# A helical minibinder on an HxlR-type protein

The starting design is a 93-residue minibinder that rests its second and third helices against an HTH hxlR-type domain-containing protein from Actinomycetes.

Target: MTHRTVGGGPGLPAGDPRALVDAPSPDCPVEIALAALRGRWTTLVVRELLGGERGYGELRAALPKLSDKVLSERLAQLAGAGVVVRERRPGWPPTVRYALTPRGRELGPVLQALWDWGAAAD

Starting design: SDEESEREIRRFLIENRAALRRLLPPKDVATVQELIRMATSDDPDMLEFVRDGLRALRKHAPEILANVSPEGRAEFERIADRFERLLERQMRQ

Here is the predicted structure of the unmutated complex.
Amino acid sequence: MTHRTVGGGPGLPAGDPRALVDAPSPDCPVEIALAALRGRWTTLVVRELLGGERGYGELRAALPKLSDKVLSERLAQLAGAGVVVRERRPGWPPTVRYALTPRGRELGPVLQALWDWGAAAD
Amino acid sequence: SDEESEREIRRFLIENRAALRRLLPPKDVATVQELIRMATSDDPDMLEFVRDGLRALRKHAPEILANVSPEGRAEFERIADRFERLLERQMRQ
Repeated sequence: MTHRTVGGGPGLPAGDPRALVDAPSPDCPVEIALAALRGRWTTLVVRELLGGERGYGELRAALPKLSDKVLSERLAQLAGAGVVVRERRPGWPPTVRYALTPRGRELGPVLQALWDWGAAAD
Repeated sequence: SDEESEREIRRFLIENRAALRRLLPPKDVATVQELIRMATSDDPDMLEFVRDGLRALRKHAPEILANVSPEGRAEFERIADRFERLLERQMRQ
């Protein structure tokens, strides 16, 4: 039994269920990964968190040109995708830490592969 | 709407920023600003966390505002009460 990946395109035999894929699907594993990493800055936020948990201010300092609005949106996106977890510690001062989930840490090799591919273009 | 809610919270900060900077030590002003940022996030669970943080600030207010006049302490309590009511309204819808 051969390994199959989600995809489609010309050249598949008629009758193959994958030959019927003619549009992006949100259930496609590649589409799921791309959705989690969508938007400028998202991979840089993940990269920072690969180095360990961070507070919001630490992320701001590491990415000083990233606006508060975009950083907040990217953290929410990554949390919704199961990549990032917010750890909230109540009291005064309250603290919020951001860390990668185990699933999120698996994006490290993915980002490395993207970097390697892009670097080879030179 | 979520945009209306975010706008109302941001307006609260703008209207009270000068008073907060006058009444609170700089580190506590920075923490309040962070709480307001959290309150405008897309995570509905953050409103409860922010409300609880504000309540903790109020509990520690005698120590934090020890060198502030009685009038200044009353001003702080009025600002904090308004913020807490705002958060509770947002948490209901």

Binder Asp28, Thr31, Leu35, Ala56, Leu57 and His60 gather around Trp92, on a target loop. Binder Phe49 lies across that loop and the adjoining strands, while helix 2 reaches target Tyr56. All structures and outcomes here come from computer prediction, with no laboratory measurement behind them.

## Helix 3 and the edge of the target loop

The first candidate combines E48D and A56N in helix 3. Binder Glu48 has no lasting contact with the target, and Ala56 sits against target Gly91 and Trp92. The modelled interaction gets much stronger, and both replacements enter the running best. Asp48 forms a salt bridge with target Arg88, while Asn56 lies against target Gly91. The shorter acid may place its charge better, but the two effects cannot be separated.

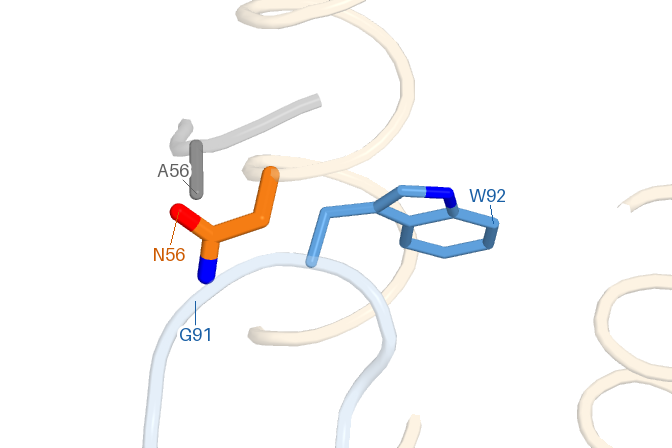
A56N is shown near target Gly91 and Trp92, with the old side chain gray, the new one orange and target residues blue. These views use one predicted model apiece and draw its polar contacts as dashes; the text counts only contacts that most of the models share.

## The target's helices and strands

Next come R10G in helix 1 and R37H in helix 2. Binder Arg10 grazes target Asp68; Arg37 leans on it, close to the like charge of target Arg60. The pair is predicted to be harmless but no improvement, and is set aside. His37 hydrogen-bonds to both target residues, while Gly10 loses contact, so gains and losses may cancel.

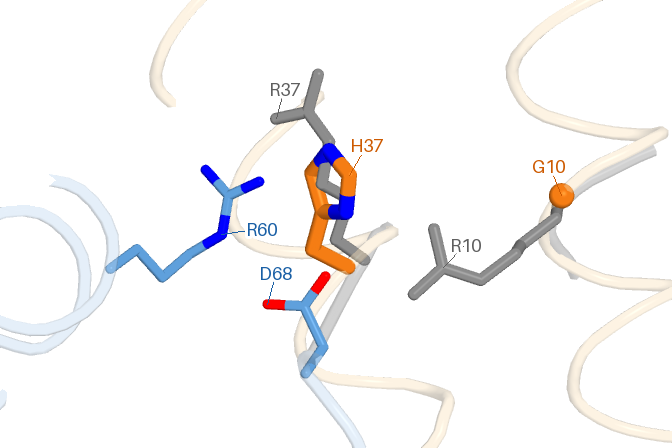
R37H and R10G appear with target Arg60 and Asp68.

E34V and F49W alter both contacting helices. Binder Glu34 touches target Tyr56 and hydrogen-bonds to the backbone of Gly57, while binder Phe49 covers target Arg88, Pro94, Thr95 and Val96. This candidate is expected to hurt. Trp49 additionally reaches target Arg89 and Pro90, but Val34 cannot make the hydrogen bond, and binder Asp52 loses its salt bridge to target Arg88. Those losses may outweigh the broader packing.

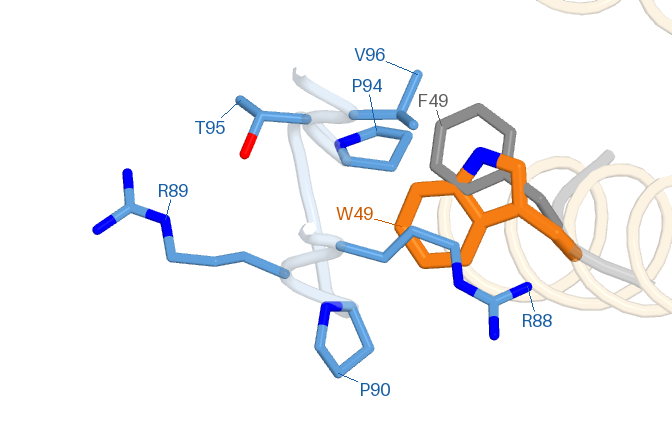
F49W is shown with target Arg88, Arg89, Pro90 and Pro94 through Val96.

R10H changes only the binder arginine that brushes target Asp68. The modelled interaction gets stronger, and His10 joins the running best. It too only brushes Asp68, which explains little. Binder Asp2 and Thr40 gain contacts with target Lys69, so the benefit may be indirect.

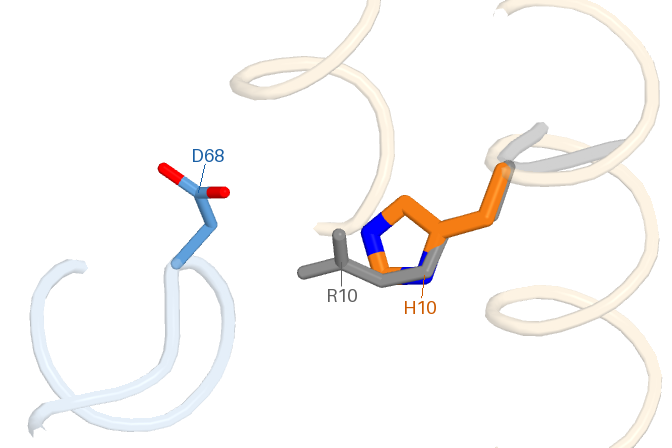
R10H is shown beside target Asp68.

D42R reverses a charge in the binder loop between helices 2 and 3, where Asp42 pairs with target Lys69 but lies near target Glu73. The prediction hardly moves, and Asp42 stays. Arg42 only skims target Ser72 and Glu73; giving up an attraction along with a repulsion is plausibly an even trade.

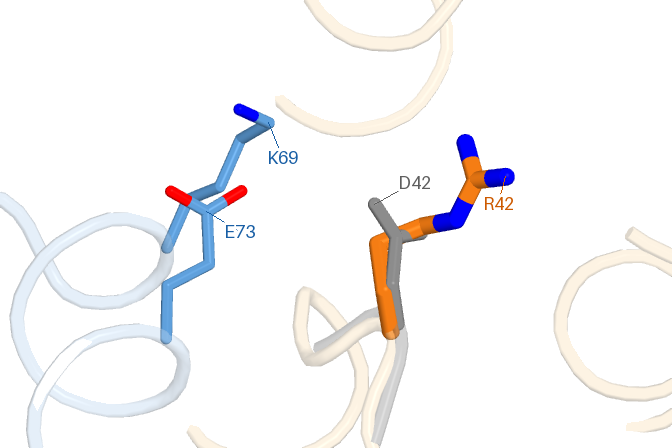
D42R appears with target Lys69 and Glu73.

## Along helix 3

D48Q and I64Y replace the binder's Asp48, paired with target Arg88, and its Ile64, which lies against target Trp92. Together they are predicted to be very harmful. Tyr64 hydrogen-bonds to Trp92, but binder His60 leaves that ring, and both Gln48 and binder Asp52 lack the earlier salt bridges to Arg88. Lost charge pairing, disturbed packing or both could be responsible.

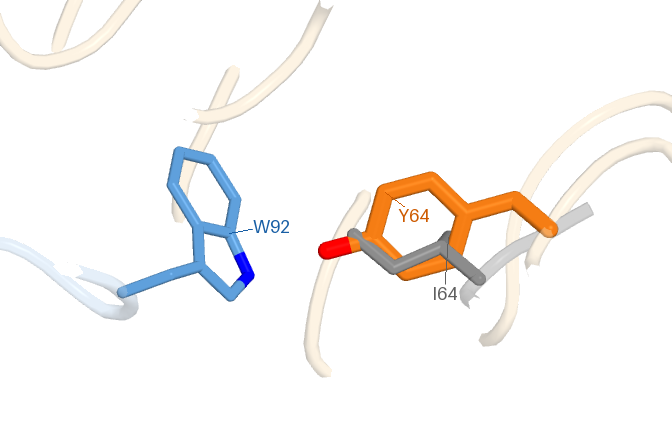
I64Y is shown next to target Trp92.

Another candidate carries M46L and L57M. Binder Met46 rests on target Tyr56, and binder Leu57 on target Trp92. Modelled strength stays about level, and neither replacement is kept. Met57 still meets the tryptophan, while Leu46 trades Tyr56 for faint contact with target Ser72, Arg86 and Tyr98. Binder Met38 now reaches target Val96.

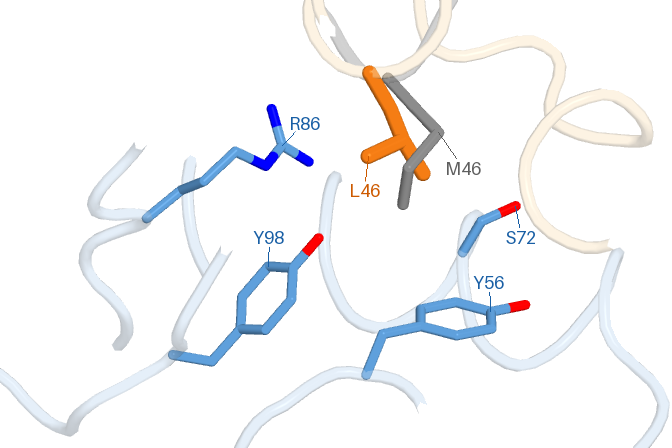
M46L appears among target Tyr56, Ser72, Arg86 and Tyr98.

M46V alone replaces the same methionine beside target Tyr56. Here the modelled interaction gets weaker. Val46 scarcely reaches target Arg86 and Tyr98. Leucine also gave up Tyr56, so that loss is an incomplete explanation; valine's shorter reach and poorer fit to a helix may matter.

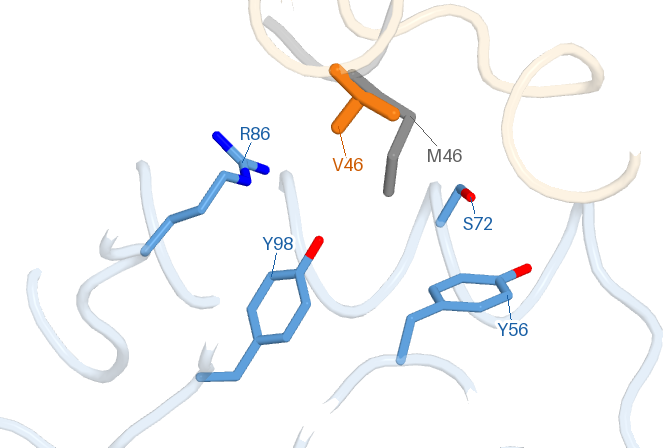
M46V is drawn with target Tyr56, Ser72, Arg86 and Tyr98.

G53Y and N56H face the target loop. Binder Gly53 lightly touches target Trp92 and Pro94, and Asn56 lies against target Gly91 and Trp92. The pair is expected to hurt badly. No reliable bound arrangement emerges, so new contacts cannot be read. The rings may take up room that the loop needs.

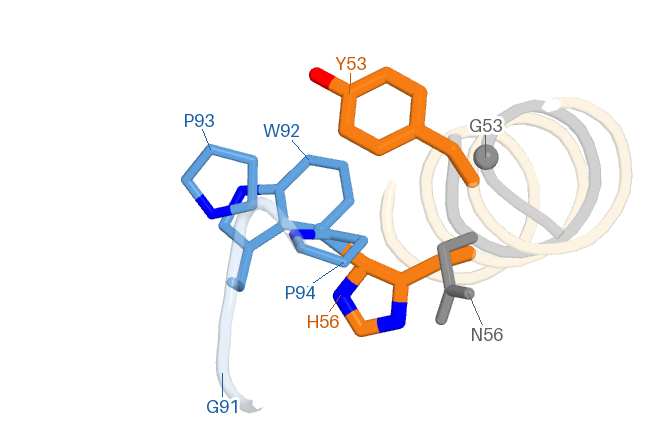
G53Y and N56H are shown with target Gly91 through Pro94.

## Around target Tyr56, Arg88 and Trp92

M38L changes a helix 2 methionine that lies against target Tyr56. The modelled interaction gets much weaker. Leu38 still touches the tyrosine, but binder Met46 no longer does, suggesting that a branched side chain disturbs how these neighbours share the ring.

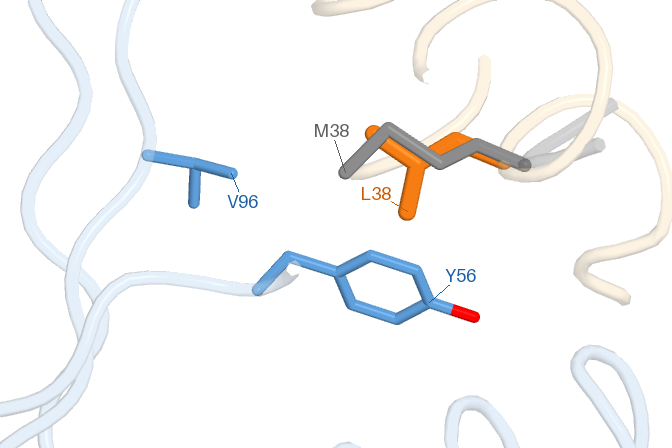
M38L appears with target Tyr56 and Val96.

D52E comes with N56A, a return to the starting alanine. Binder Asp52 has a salt bridge to target Arg88, and Asn56 contacts target Gly91 and Trp92. The combination is predicted to be helpful and becomes the running best. Glu52 only grazes Arg88 and Ala56 keeps the same partners, so contacts do not explain the gain. Both new residues favor helices more than the old ones, which might steady helix 3.

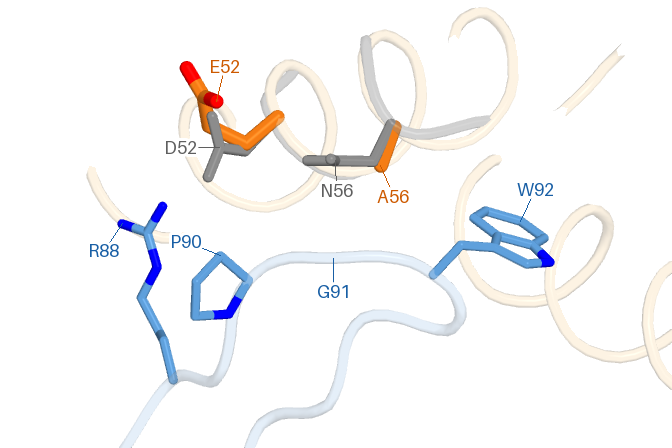
N56A and D52E are shown with target Arg88, Pro90, Gly91 and Trp92.

I64L moves a branch in the binder side chain bordering target Trp92. It is predicted to be neutral, and Ile64 remains. Leu64 meets the same ring, so either shape appears to serve.

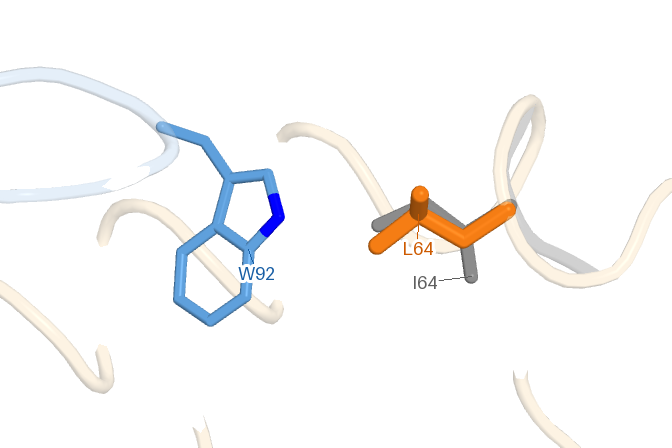
I64L is drawn beside target Trp92.

With M38Y, an aromatic ring replaces the binder methionine on target Tyr56. The change is predicted to be strongly harmful. Tyr38 keeps that contact, but binder Glu34 loses its packing there. As with leucine, a neighbour is displaced, hinting that methionine's slender, flexible chain suits this spot.

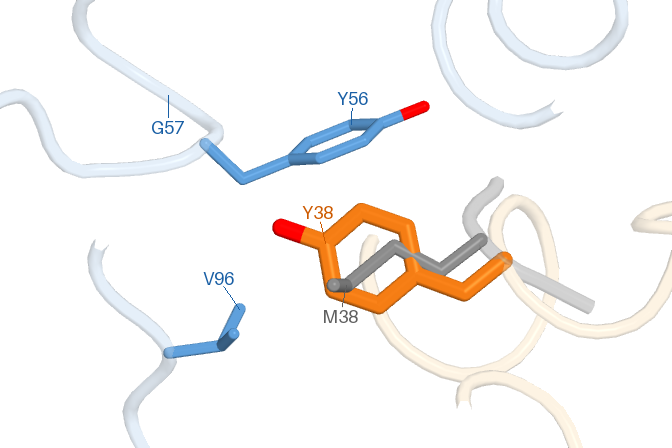
M38Y appears with target Tyr56, Gly57 and Val96.

## The surface around target Pro94

F49H replaces the binder ring spanning target Arg88, Pro94, Thr95 and Val96. Little changes in the modelled interaction, and Phe49 is retained. His49 covers the same residues, suggesting that a flat ring matters more here than strong hydrophobicity.

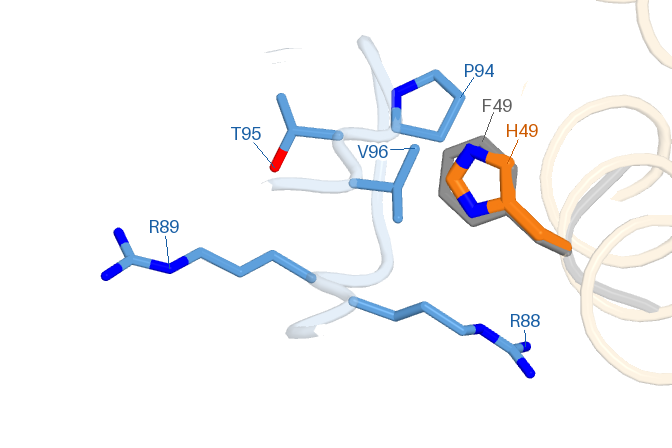
F49H is shown with target Arg88, Arg89 and Pro94 through Val96.

L35V and A56L act together on binder Leu35, which contacts target Trp92 and Pro94, and binder Ala56, next to target Gly91 and Trp92. The modelled interaction gets far weaker. The candidate has no dependable placement on the target. Leu56 may crowd the loop, or Val35 may leave a gap beside it.

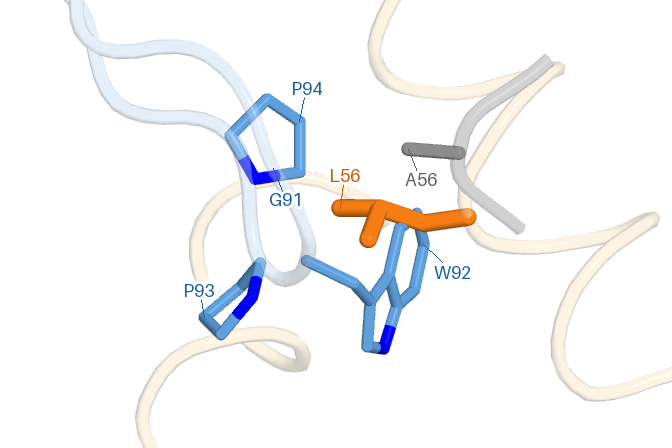
A56L, laid onto the earlier design's pose, is shown with target Gly91 through Pro94.

T31V swaps a hydroxyl for a methyl group where binder Thr31 meets target Trp92 and Pro94. It is expected neither to help nor to hurt, and is not adopted. Val31 keeps those contacts and adds target Pro93, so the hydroxyl seems dispensable.

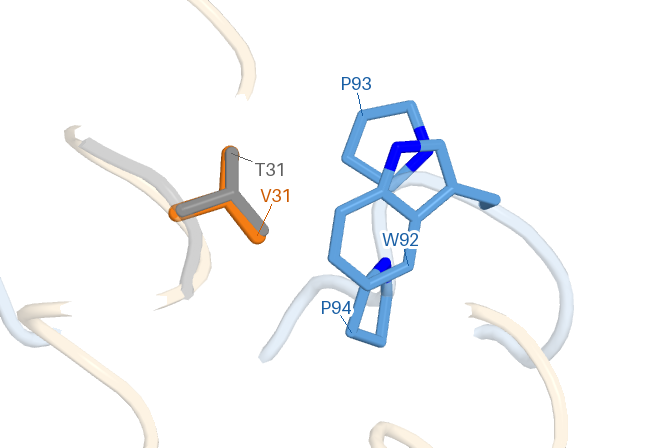
T31V appears with target Trp92, Pro93 and Pro94.

## The target's aromatic side chains

M38L is now paired with I64V, at binder positions touching target Tyr56 and Trp92 respectively. The candidate is predicted to be harmful. Leu38 stays on the tyrosine, while Val64 loses steady contact with the target. M38L was unfavorable by itself in an earlier design, so the shorter valine's share is uncertain.

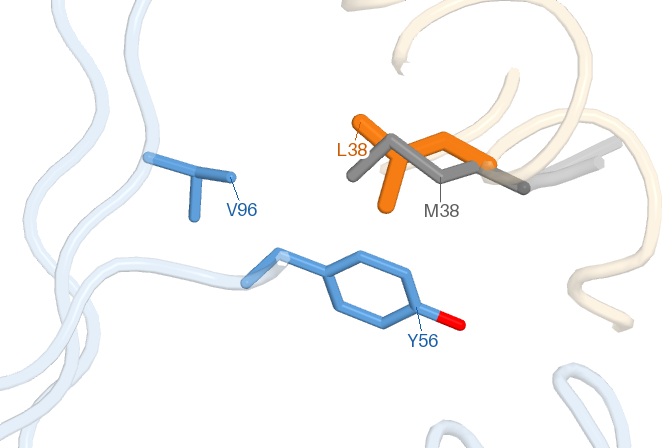
M38L is drawn near target Tyr56 and Val96.

## The whole interface

The best design overall carries R10H, E48D and D52E, with binder position 56 back at alanine. Its modelled interaction is much stronger than that of the start, and its interface is predicted with confidence.

Final design: SDEESEREIHRFLIENRAALRRLLPPKDVATVQELIRMATSDDPDMLDFVREGLRALRKHAPEILANVSPEGRAEFERIADRFERLLERQMRQ

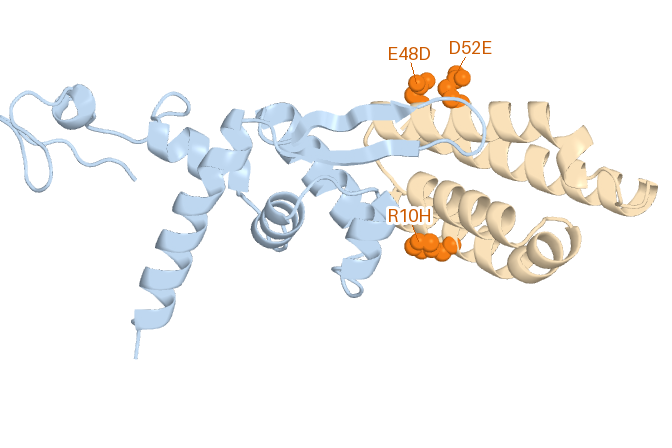
The final complex shows the target in pale blue and the binder in pale orange, with side chains that differ from the start as orange spheres.

The predictions favor a close, largely nonpolar enclosure for target Trp92, built from binder Thr31, Val32, Leu35, Ala56, Leu57, His60 and Ile64, with a hydrogen bond from Asp28. Similarly sized replacements are tolerated at 31, 57 and 64. Small residues appear preferable at 53 and 56, although bulky ones were tried only in paired replacements.

Along the target strands, the favored binder has a modest ring at 49, phenylalanine or histidine, and acids at 43, 45 and 48 facing target Arg86 and Arg88. Beside target Tyr56, it has methionine at 38 and methionine or possibly leucine at 46. At binder position 10, histidine is favored over arginine.

The predictions argue against leucine or tyrosine at binder position 38, valine at 46, and the pairs E34V with F49W and D48Q with I64Y. Avoid judging a side chain by its own contacts alone, since it can keep or extend them while its neighbours lose theirs.